# Talking to an Acidic Helix: An Antibody Fv Against a Bacterial Dehydratase

Start with a single aspartate. It sat on the helix near the target's C-terminal end, with a lysine and a leucine close by, so one small area offered negative charge, positive charge and grease. The target was a putative pterin-4-alpha-carbinolamine dehydratase from Bacteria, and the binder was an antibody Fv.

Target: MSNLKDEKCVPCMGGIPPLSLAAIRTYQPEAPDWELLEEDGIQKIRRNFAFDKYPLALAFVQQVGMLAEDEGHHPVMVVEWGRVTVTWWTHKIKGLHRNDFIMAAKSDDLYQALVAN

Starting binder, heavy chain then light chain: VH: QVQLQESGPGLVKPSQTLSLSCTVSGGSEEKRRSADSWIRQYPGKGLEWIGYIILKRFTNYNPSLKSRITISQHTSENQFSLKLNSVTVADTAVYYCARLELPTSRANNRRIWGQGTMVTVSS VL: QSVLTQPPSASGSPGQSVTISCTGTSSEIGSVGVVSWYQHHPGKAPKLIISEVSKRPSGVPDRFSGSKSGNTASLTVSGLQAEDEAEYYCSSVTYNASRVFGGGTKLTVL

Backbone model:
């Protein structure tokens, strides 16, 4: 069983290939609400997070931002009224790395602590 | 049948630091992520949220108490703690620990409380 | 800091329905508060019975339901049973990600 939730990101050394689709499918159960997509030939994972108030959405973005800084791996985030969209991918390899799924699982944890706690 | 148990001193003198721990037992051998919280109840009054910690690092504290609080999760994941600095008689309360097991599901019992421990702040 | 307002007591006969209200400001409840309800029997740990306004955790009977309208959240207990006699607290997450609680309602089953 994968325990992505317990892992730290590792530095991604350039020159390795992105995860294969088969490898992606082994990680998806740890981040089940994240959509696999492709933009300009680059595979990414994305989730929309719902919020009732903009200040709570900002608090979530701030927490994901601090997590990203701690781990040395950063997402694209779009903040709008009622929603935050988070997209993870690894620029150095132009695709998905194990790190992206680690960060997706931790992003989910931060959201649930804010809204379900 | 996860259970939480608060422990710490029942009596603390004013100006000292109140230190409590919460021990989690009765769970599966599998490690679980959690958001771990502290809540208190004043004598004859309602509940006051103190704060939580998640991923051993990210905290959210009651603004009225924030300058005096530290909540920590321990590496073993079966223990977390509260420190409240510079206590006064107004900090006398029953203190509860609580755990939100992660990831949550829509139908799962997602938050478990301890039974509480009485802390009295008195000379 | 605001305290959510609950009636101090409520009562009902076995088999009846009782609704407990929880009123706050628009920043506490409003169109957007994330409301939870806790059941507390004397001598036991509090138990979450409703989260996110209306969601029941696993193991909570479906006779417990939650709703929200305007600045008021409501917990409805239908088909009252003696074991439902307890103290009930609402809680919400505010704009600044703080959690606030109501003062509690003592439910008596007659």
């Amino acid at each position: 069983m994968s325990n992505l939730k317990d892992e730290k990101c590792v530095p991604c050394m350039g020159g390795i290939p992105p995860l294969s689709l088969a490898a992606i499918r082994t990680y998806q159960p740890e981040a089940p609400d994240w959509e696999l997509l492709e933009e300009d030939g680059i595979q990414k994972i994305r989730r929309n997070f719902a919020f009732d108030k903009y200040p709570l959405a900002l608090a979530f973005v701030q927490q994901v931002g601090m997590l990203a800084e701690d781990e040395g791996h950063h997402p694209v985030m779009v903040v709008e009224w009622g929603r935050v969209t988070v997209t993870w991918w690894t620029h150095k390899i132009k695709g998905l790395h194990r790190n992206d799924f680690i960060m997706a699982a931790k992003s989910d944890d931060l959201y649930q602590a804010l809204v379900a706690n | 049948q996860v259970q939480l148990q608060e422990s710490g001193p029942g009596l603390v003198k004013p100006s000292q630091t109140l230190s409590l721990s919460c021990t989690v037992s009765g769970g599966s051998e599998e490690k679980r992520r959690s958001a771990d919280s502290w809540i208190r109840q004043y004598p004859g009054k309602g509940l006051e949220w103190i704060g939580y910690i998640i991923l051993k690092r990210f905290t959210n504290y009651n603004p009225s108490l924030k300058s005096r609080i530290t909540i920590s999760q321990h590496t073993s994941e079966n223990q977390f703690s509260l420190k409240l600095n510079s206590v006064t008689v107004a900090d006398t309360a029953v203190y509860y620990c609580a755990r939100l097991e992660l990831p949550t599901s829509r139908a799962n019992n997602r938050r478990i409380w301890g039974q509480g421990t009485m802390v009295t702040v008195s000379s | 800091q605001s305290v959510l307002t609950q009636p101090p007591s409520a009562s009902g006969s076995p088999g009846q329905s009782v609704t407990i209200s929880c009123t706050g400001t628009s920043s506490e409840i409003g169109s957007v508060g994330v409301v939870s309800w806790y059941q507390h029997h004397p001598g036991k740990a509090p138990k979450l019975i409703i989260s996110e306004v209306s969601k029941r955790p696993s193991g909570v009977p479906d006779r417990f339901s939650g709703s929200k309208s305007g600045n008021t959240a409501s917990l409805t207990v239908s088909g009252l049973q003696a074991e439902d006699e307890a103290e009930y607290y609402c809680s919400s997450v505010t704009y600044n990600a703080s959690r606030v609680f109501g003062g509690g309602t003592k439910l008596t089953v007659l």

Numbering runs sequentially along each chain. The aspartate was the target's Asp109, its neighbors Lys106 and Leu110. In the starting model, heavy-chain Arg33 formed a salt bridge with Asp109, heavy-chain Ile54, Leu55 and Phe58 covered the greasy surface around Leu110, and the light chain reached Asp52, Lys53 and Asn117.

Structures and binding changes alike were computed by a prediction model, never measured at the bench. Each trial altered the parent, meaning the best design so far. Try guessing each outcome before you hear it.

## Trial 1: heavy-chain R33Y/L102H, light-chain Y95D

In the parent, heavy-chain Arg33, in CDR-H1, packed against the target's Lys5 and Asp109 and formed a salt bridge with Asp109. Heavy-chain Leu102, in CDR-H3, also lay on Asp109. Light-chain Tyr95, in CDR-L3, covered Lys53 and Pro55.

The triple mutant was predicted to be strongly deleterious, so the parent stayed. Tyr33 only grazed Lys5 and Asp109. His102 gained a hydrogen bond to Asp109, while Asp95 kept Pro55 but lost Lys53. The likeliest problem was the loss of Arg33's positive charge beside Asp109, though three mutations came together.

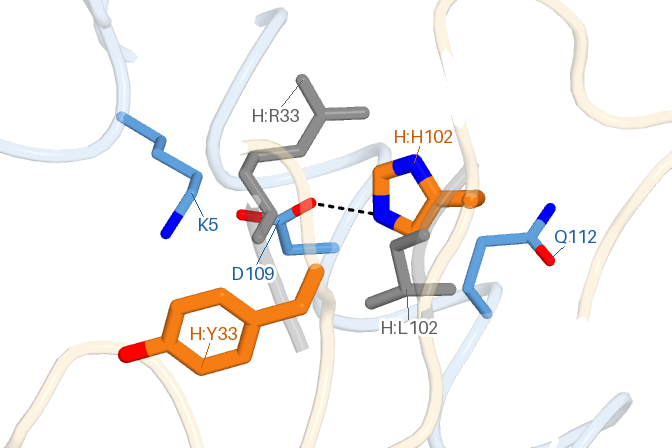
Close-up of heavy-chain R33Y/L102H, with the old side chains gray, the new ones orange, and the target's Lys5, Asp109 and Gln112 blue. These views use one predicted model apiece and draw its polar contacts as dashes; the text counts only contacts that most of the models share.

## Trial 2: heavy-chain I54H, light-chain V32D/V93L

Heavy-chain Ile54, in CDR-H2, packed on the target's Asp109, Leu110 and Ala113. Light-chain Val32, in CDR-L1, rested on Asp52, and light-chain Val93, in CDR-L3, lightly touched Leu56, Leu114 and Asn117.

Predicted binding was much weaker, and the parent was kept. The model gave no trustworthy placement for the variant, so its new contacts can't be read. One plausible cause was polar histidine replacing greasy isoleucine beside Leu110, but the trial can't separate the three changes.

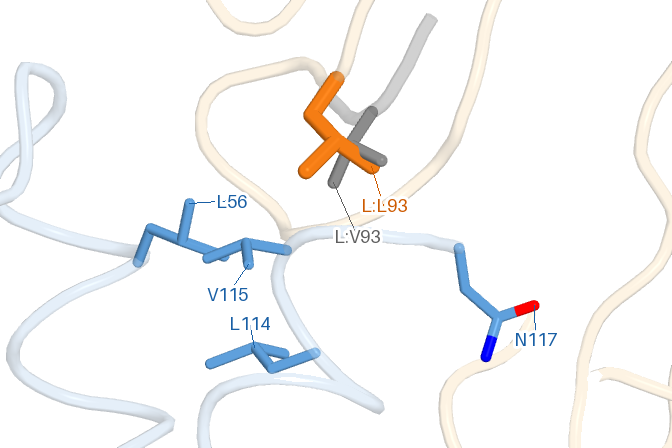
Close-up of light-chain V93L, with the target's Leu56, Leu114, Val115 and Asn117.

## Trial 3: heavy-chain S37T/Y52R, light-chain V32G

Heavy-chain Ser37, in CDR-H1, just reached the target's Asn117. Heavy-chain Tyr52, in CDR-H2, packed on Ala113, and light-chain Val32 again sat on Asp52.

This variant was expected to be a weaker binder, by a plain margin, and it was not carried forward. Arg52 still packed on Ala113, but Thr37 and Gly32 held no steady contact. The binder also shifted, and heavy-chain Leu55 lost Lys106. Glycine has no side chain with which to cover Asp52, which may have contributed.

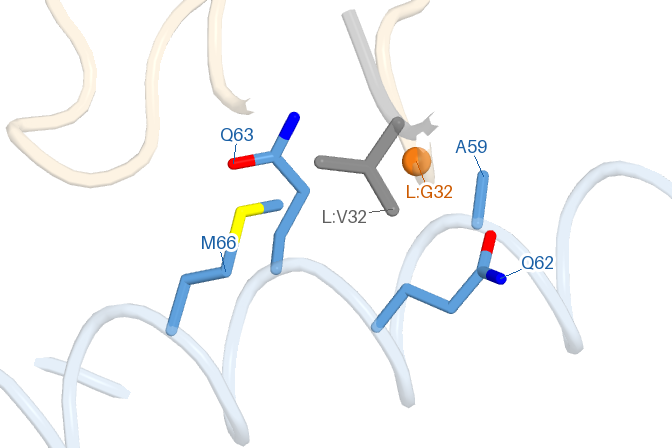
Close-up of light-chain V32G, with the target's Ala59, Gln62, Gln63 and Met66.

## Trial 4: light-chain S26E/V32T/R99H

All three mutations were in the light chain. Ser26, in CDR-L1, brushed the target's Lys53, and Val32 packed on Asp52. Arg99, in CDR-L3, packed on Asn117, and its side chain hydrogen-bonded to that residue's backbone.

The combination was predicted to be beneficial and became the new parent. Glu26 and Thr32 made only light contact with Lys53 and Asp52. His99 still packed on Asn117, and its side chain now hydrogen-bonded to the backbone of Leu114. Light-chain Ser36 gained a hydrogen bond to Asn117, while heavy-chain Leu100 and Arg111 lost their packing there. Polar threonine may suit the surroundings of charged Asp52 better than valine, but the gain belongs to the set.

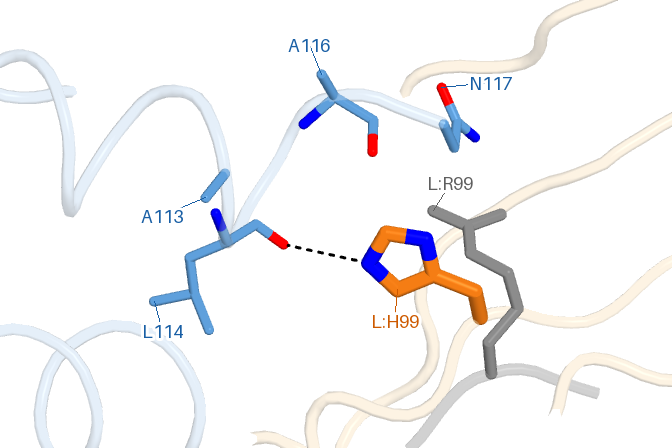
Close-up of light-chain R99H, with the target's Ala113, Leu114, Ala116 and Asn117.

## Trial 5: heavy-chain F58I, light-chain E26S/Y95R

Heavy-chain Phe58, in CDR-H2, packed on the target's Gln63, Met66, Leu67 and Leu110. Light-chain Glu26 brushed Lys53, and light-chain Tyr95 packed on it. E26S restored the starting residue.

Predicted affinity was higher, and this triple mutant became the parent. Ile58 covered the same four residues as Phe58. Arg95 packed on Lys53 and Pro55 and made a backbone-to-backbone hydrogen bond with Leu56. Heavy-chain Tyr52 gained a hydrogen bond to Gln63. Isoleucine probably worked at position 58 because it stayed greasy while being smaller. An arginine beside Lys53 is harder to explain by charge, and no single mutation can claim the improvement.

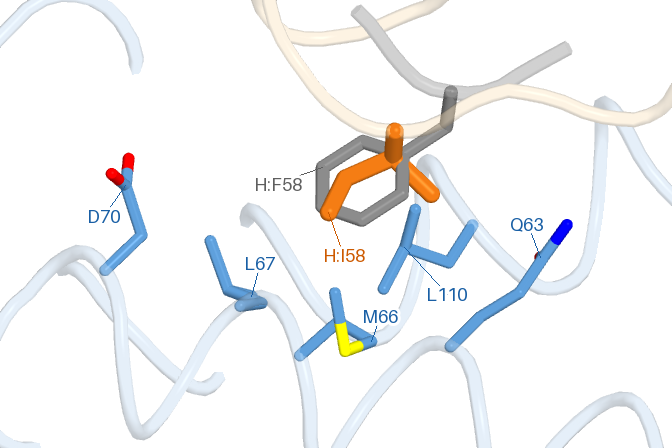
Close-up of heavy-chain F58I, with the target's Gln63, Met66, Leu67, Asp70 and Leu110.

## Trial 6: light-chain V34G

This was a single mutation. Light-chain Val34, in CDR-L1, packed on the target's Val115, a greasy pair that glycine would give up.

The mutant was expected to be a stronger binder, and it became the parent. Gly34 hydrogen-bonded to Asn117 through its backbone. Nearby, light-chain Ser31 gained a backbone hydrogen bond to Asp52. Light-chain Thr32 gained a side-chain hydrogen bond to Asp52's backbone and packed on Val115 itself. Removing the valine side chain probably gave the loop room to settle closer. With only one change, the predicted gain can be assigned to it.

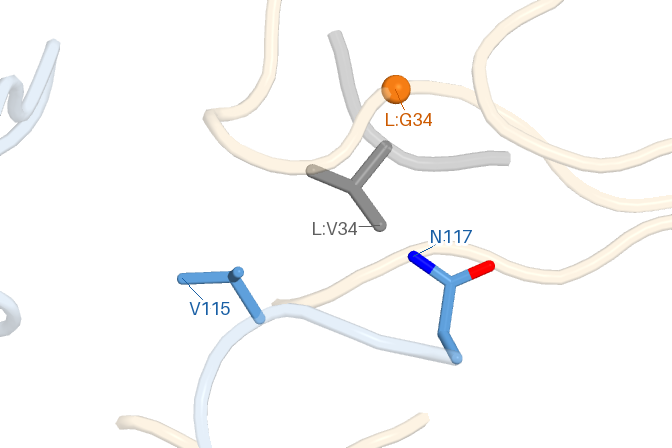
Close-up of light-chain V34G, with the target's Val115 and Asn117.

## Trial 7: heavy-chain K31H/R33Q/I54R

Heavy-chain Lys31, in CDR-H1, grazed the target's Asp6. Heavy-chain Arg33 now bridged both Asp6 and Asp109, despite the like charge of nearby Lys5. Heavy-chain Ile54 packed on Asp109 and Leu110.

Predicted affinity fell sharply, and the parent remained in place. The binder took up a different pose, in which His31 and Gln33 had no steady contact. Arg54 did form a salt bridge with Asp109 and packed on Asp108 and Gln112. That new bridge apparently did not make up for uncharged Gln33 and the loss of greasy Ile54, though the trial can't divide the blame.

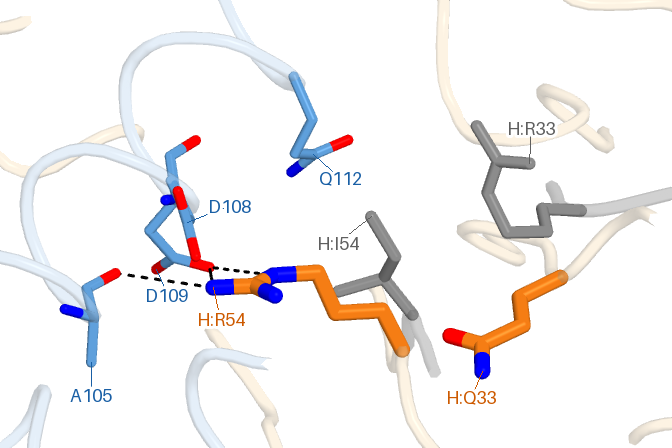
Close-up of heavy-chain I54R and R33Q, with the target's Ala105, Asp108, Asp109 and Gln112.

## Trial 8: heavy-chain R33G/Y52M, light-chain G34N

Heavy-chain Arg33 held its bridges to the target's Asp6 and Asp109. Heavy-chain Tyr52 hydrogen-bonded to Gln63 and packed on Ala113. Light-chain Gly34 used its backbone to hydrogen-bond to Asn117.

The trio was predicted to be strongly deleterious, and the parent did not change. The pose shifted, leaving Gly33 without steady contact and Met52 just touching Leu114. Asn34 found a hydrogen bond to Gln112, but Ser31's backbone bond to Asp52 was lost. Glycine at position 33 removed both charge and bulk, a likely part of the cost.

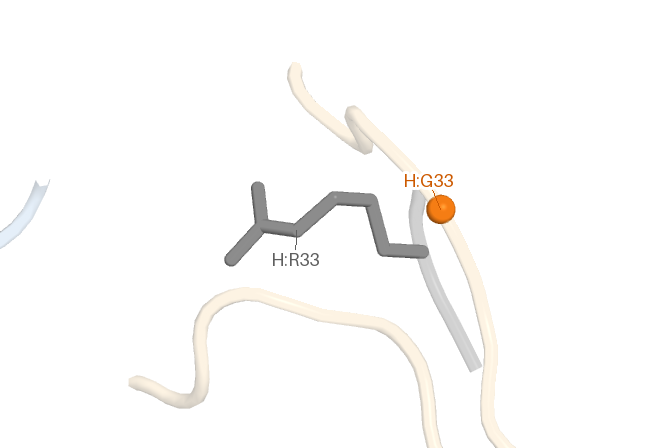
Close-up of heavy-chain R33G, with no target residue close enough to be drawn.

## Trial 9: light-chain H99Y

Light-chain His99 packed on the target's Asn117, and its side chain hydrogen-bonded to the backbone of Leu114.

The change was predicted to be neutral, so the parent kept its histidine. Tyr99's side chain hydrogen-bonded to the backbones of Ala113 and Ala116, and the ring packed on Ala116 and Asn117. Both residues are aromatic and can hydrogen-bond, which may be why one could stand in for the other.

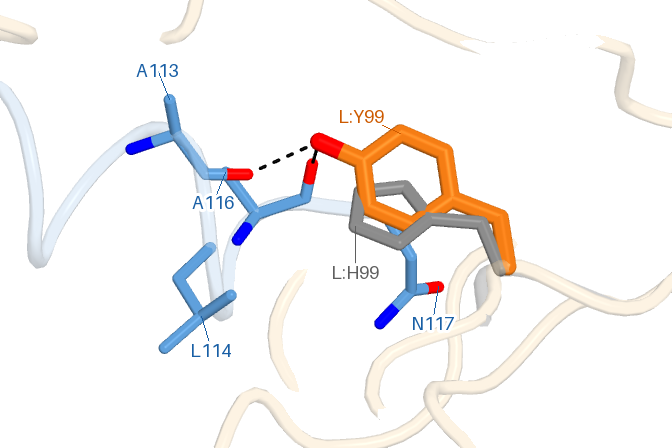
Close-up of light-chain H99Y, with the target's Ala113, Leu114, Ala116 and Asn117.

## Trial 10: heavy-chain L102N

Heavy-chain Leu102 packed on the target's Asp109, next to Arg33's salt bridge.

Predicted binding was essentially unchanged, and the parent stayed. Asn102 only skimmed Lys5. Arg33 lost its bridge to Asp109, and heavy-chain Thr104 lost its backbone hydrogen bond to Gln112. Those losses would suggest a weaker binder, so the contacts don't explain the neutral result.

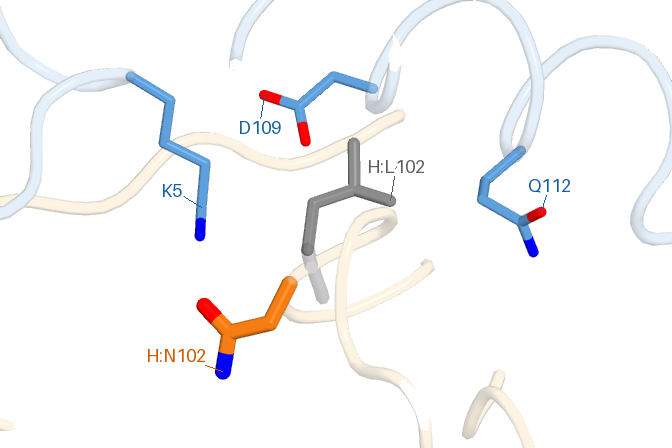
Close-up of heavy-chain L102N, with the target's Lys5, Asp109 and Gln112.

## Trial 11: heavy-chain K31N/Y52Q, light-chain G30Q

Heavy-chain Lys31 grazed the target's Asp6. Heavy-chain Tyr52 hydrogen-bonded to Gln63 and packed on Ala113, and light-chain Gly30, in CDR-L1, skimmed Asp52.

Predicted affinity decreased plainly, and the parent was retained. Asn31 lost its slight contact, while Gln30 still skimmed Asp52. Gln52 used its side chain to hydrogen-bond to Ala113's backbone but gave up Gln63. Losing tyrosine's aromatic ring may have hurt, although the other two mutations could have shared in the result.

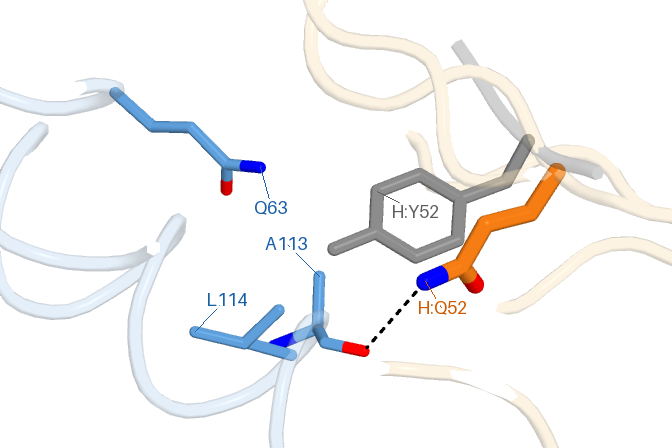
Close-up of heavy-chain Y52Q, with the target's Gln63, Ala113 and Leu114.

## Trial 12: heavy-chain R57Y, light-chain S31D/S91T

Heavy-chain Arg57, in CDR-H2, made a salt bridge with the target's Asp70. Light-chain Ser31 hydrogen-bonded to Asp52 through its backbone, and light-chain Ser91, in CDR-L3, hydrogen-bonded to Asn117.

Together these were predicted to be neutral, and the parent carried on. Tyr57 replaced the bridge with a hydrogen bond to Asp70 and packed on it. Asp31 kept its backbone bond even with its negative charge near Asp52. Thr91 packed on Asn117 without the hydrogen bonds. Tyrosine's ability to pack and hydrogen-bond may have offset the lost charge at position 57.

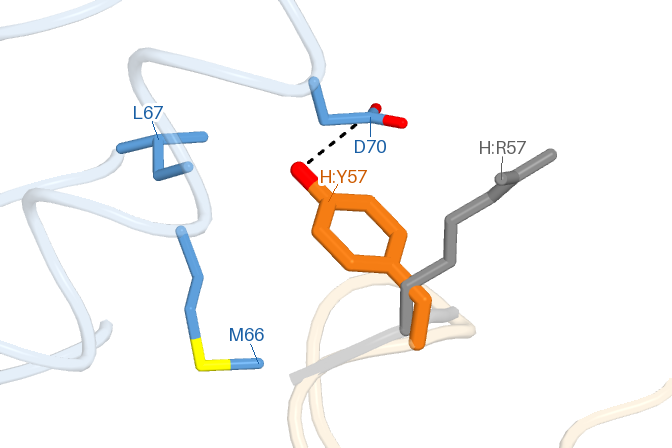
Close-up of heavy-chain R57Y, with the target's Met66, Leu67 and Asp70.

## Trial 13: heavy-chain R32G/T59N/R111Y

Heavy-chain Arg32, in CDR-H1, had no steady contact with the target. Heavy-chain Thr59, in CDR-H2, brushed Gln63. The side chain of heavy-chain Arg111, in CDR-H3, hydrogen-bonded to Ala116's backbone.

The variant was expected to be a much weaker binder, and the parent stood. No reliable pose emerged, so there are no new contacts to interpret. The parent's modest contacts at these positions don't explain so large a drop.

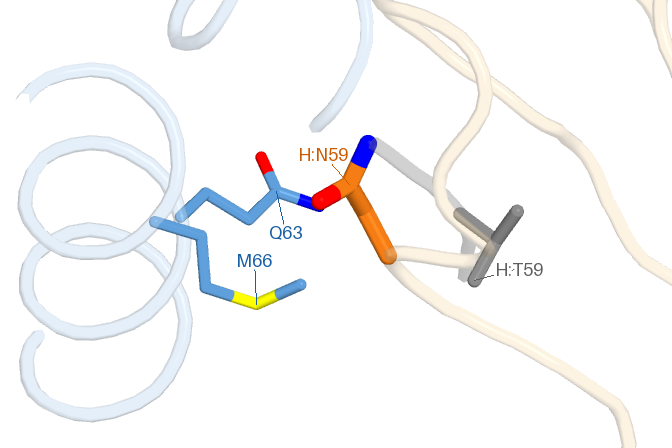
Close-up of heavy-chain T59N, with the target's Gln63 and Met66.

## Trial 14: heavy-chain I54K/I58H/P103F

Heavy-chain Ile54 packed on the target's Asp109 and Leu110, and heavy-chain Ile58 on Gln63, Met66 and Leu110. Heavy-chain Pro103, in CDR-H3, lightly touched Lys5, Asp109 and Gln112.

Predicted binding was far weaker, and the parent was left as it was. The pose changed. Lys54 formed a salt bridge with Asp109, His58 met Glu30 instead of the greasy patch, and Phe103 had no steady contact. Two polar side chains probably suited the surface around Leu110 poorly, though P103F is not excluded as a cause.

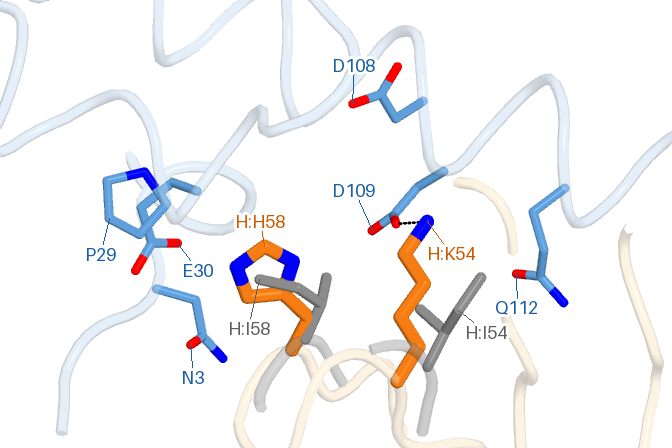
Close-up of heavy-chain I58H and I54K, with the target's Asn3, Pro29, Glu30, Asp108, Asp109 and Gln112.

## Trial 15: heavy-chain L100R/T104D, light-chain S31N

Heavy-chain Leu100, in CDR-H3, lightly touched the target's Gln112, Ala113 and Ala116. Heavy-chain Thr104 packed on Gln112 and hydrogen-bonded to it, partly through its backbone. Light-chain Ser31 kept its backbone bond to Asp52.

The set was predicted to be neutral, so the parent was not replaced. Arg100's side chain hydrogen-bonded to the backbones of Gln112 and Ala116. Asp104 kept its packing and backbone bond, and so did Asn31 its bond to Asp52. Contacts made through the backbone may tolerate a change of side chain.

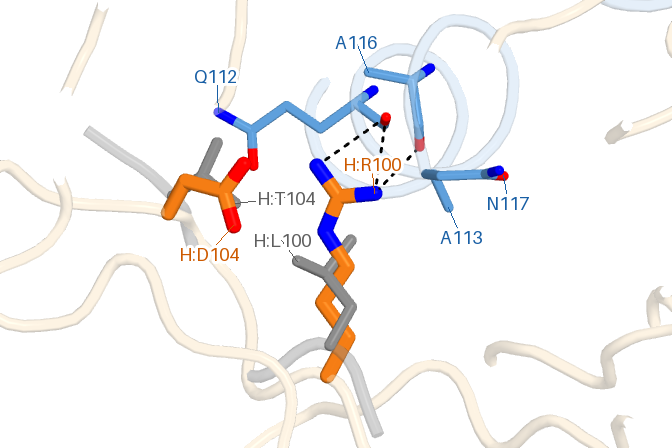
Close-up of heavy-chain L100R/T104D, with the target's Gln112, Ala113, Ala116 and Asn117.

## The best design

The overall best was the light-chain V34G design from Trial 6. Compared with the start, it carried heavy-chain F58I and light-chain V32T/V34G/Y95R/R99H, and it was predicted to be a far stronger binder.

Final binder, heavy chain then light chain: VH: QVQLQESGPGLVKPSQTLSLSCTVSGGSEEKRRSADSWIRQYPGKGLEWIGYIILKRITNYNPSLKSRITISQHTSENQFSLKLNSVTVADTAVYYCARLELPTSRANNRRIWGQGTMVTVSS VL: QSVLTQPPSASGSPGQSVTISCTGTSSEIGSTGGVSWYQHHPGKAPKLIISEVSKRPSGVPDRFSGSKSGNTASLTVSGLQAEDEAEYYCSSVTRNASHVFGGGTKLTVL

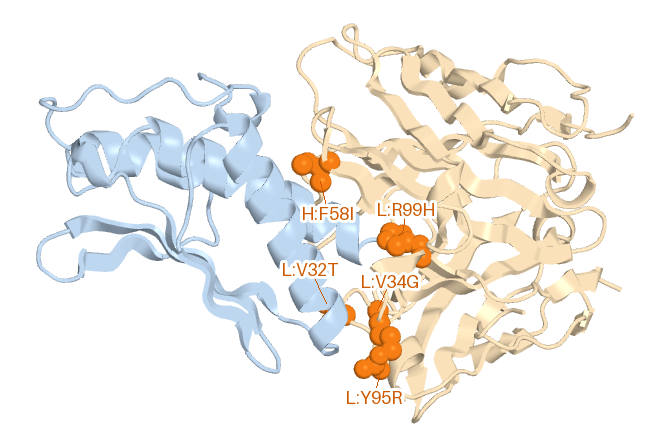
The whole final complex, with the target pale blue, the binder pale orange, and the side chains that differ from the start shown as orange spheres.

## What this target wants from a binder

The predictions favor a positive charge at heavy-chain position 33, facing the target's Asp6 and Asp109. Tyrosine, glutamine and glycine there all appeared in strongly weakened variants, though always with other mutations. The bridge to Asp109 alone may not be decisive, since L102N lost it at no predicted cost.

Beside Leu110 and Met66, they favor greasy side chains at heavy-chain positions 54 and 58. Avoid histidine, arginine or lysine at 54, and histidine at 58; a new salt bridge to Asp109 did not rescue the variants with arginine or lysine at 54. Keep tyrosine at heavy-chain 52, since arginine, methionine and glutamine all came with losses. These warnings, too, rest on combined mutations.

On the light chain, glycine at 34 has the clearest support, because it was tested alone. Threonine at 32 fits beside Asp52, where aspartate and glycine came with losses. An aromatic residue that can hydrogen-bond suits 99, near Asn117. Arginine at 95 arrived with a gain and aspartate with a loss, neither tested alone.

Some positions looked forgiving: light-chain 31, which holds Asp52 through its backbone, and heavy-chain 57, where arginine or tyrosine could engage Asp70. The predictions favor spending new mutations there before disturbing the charged and greasy center.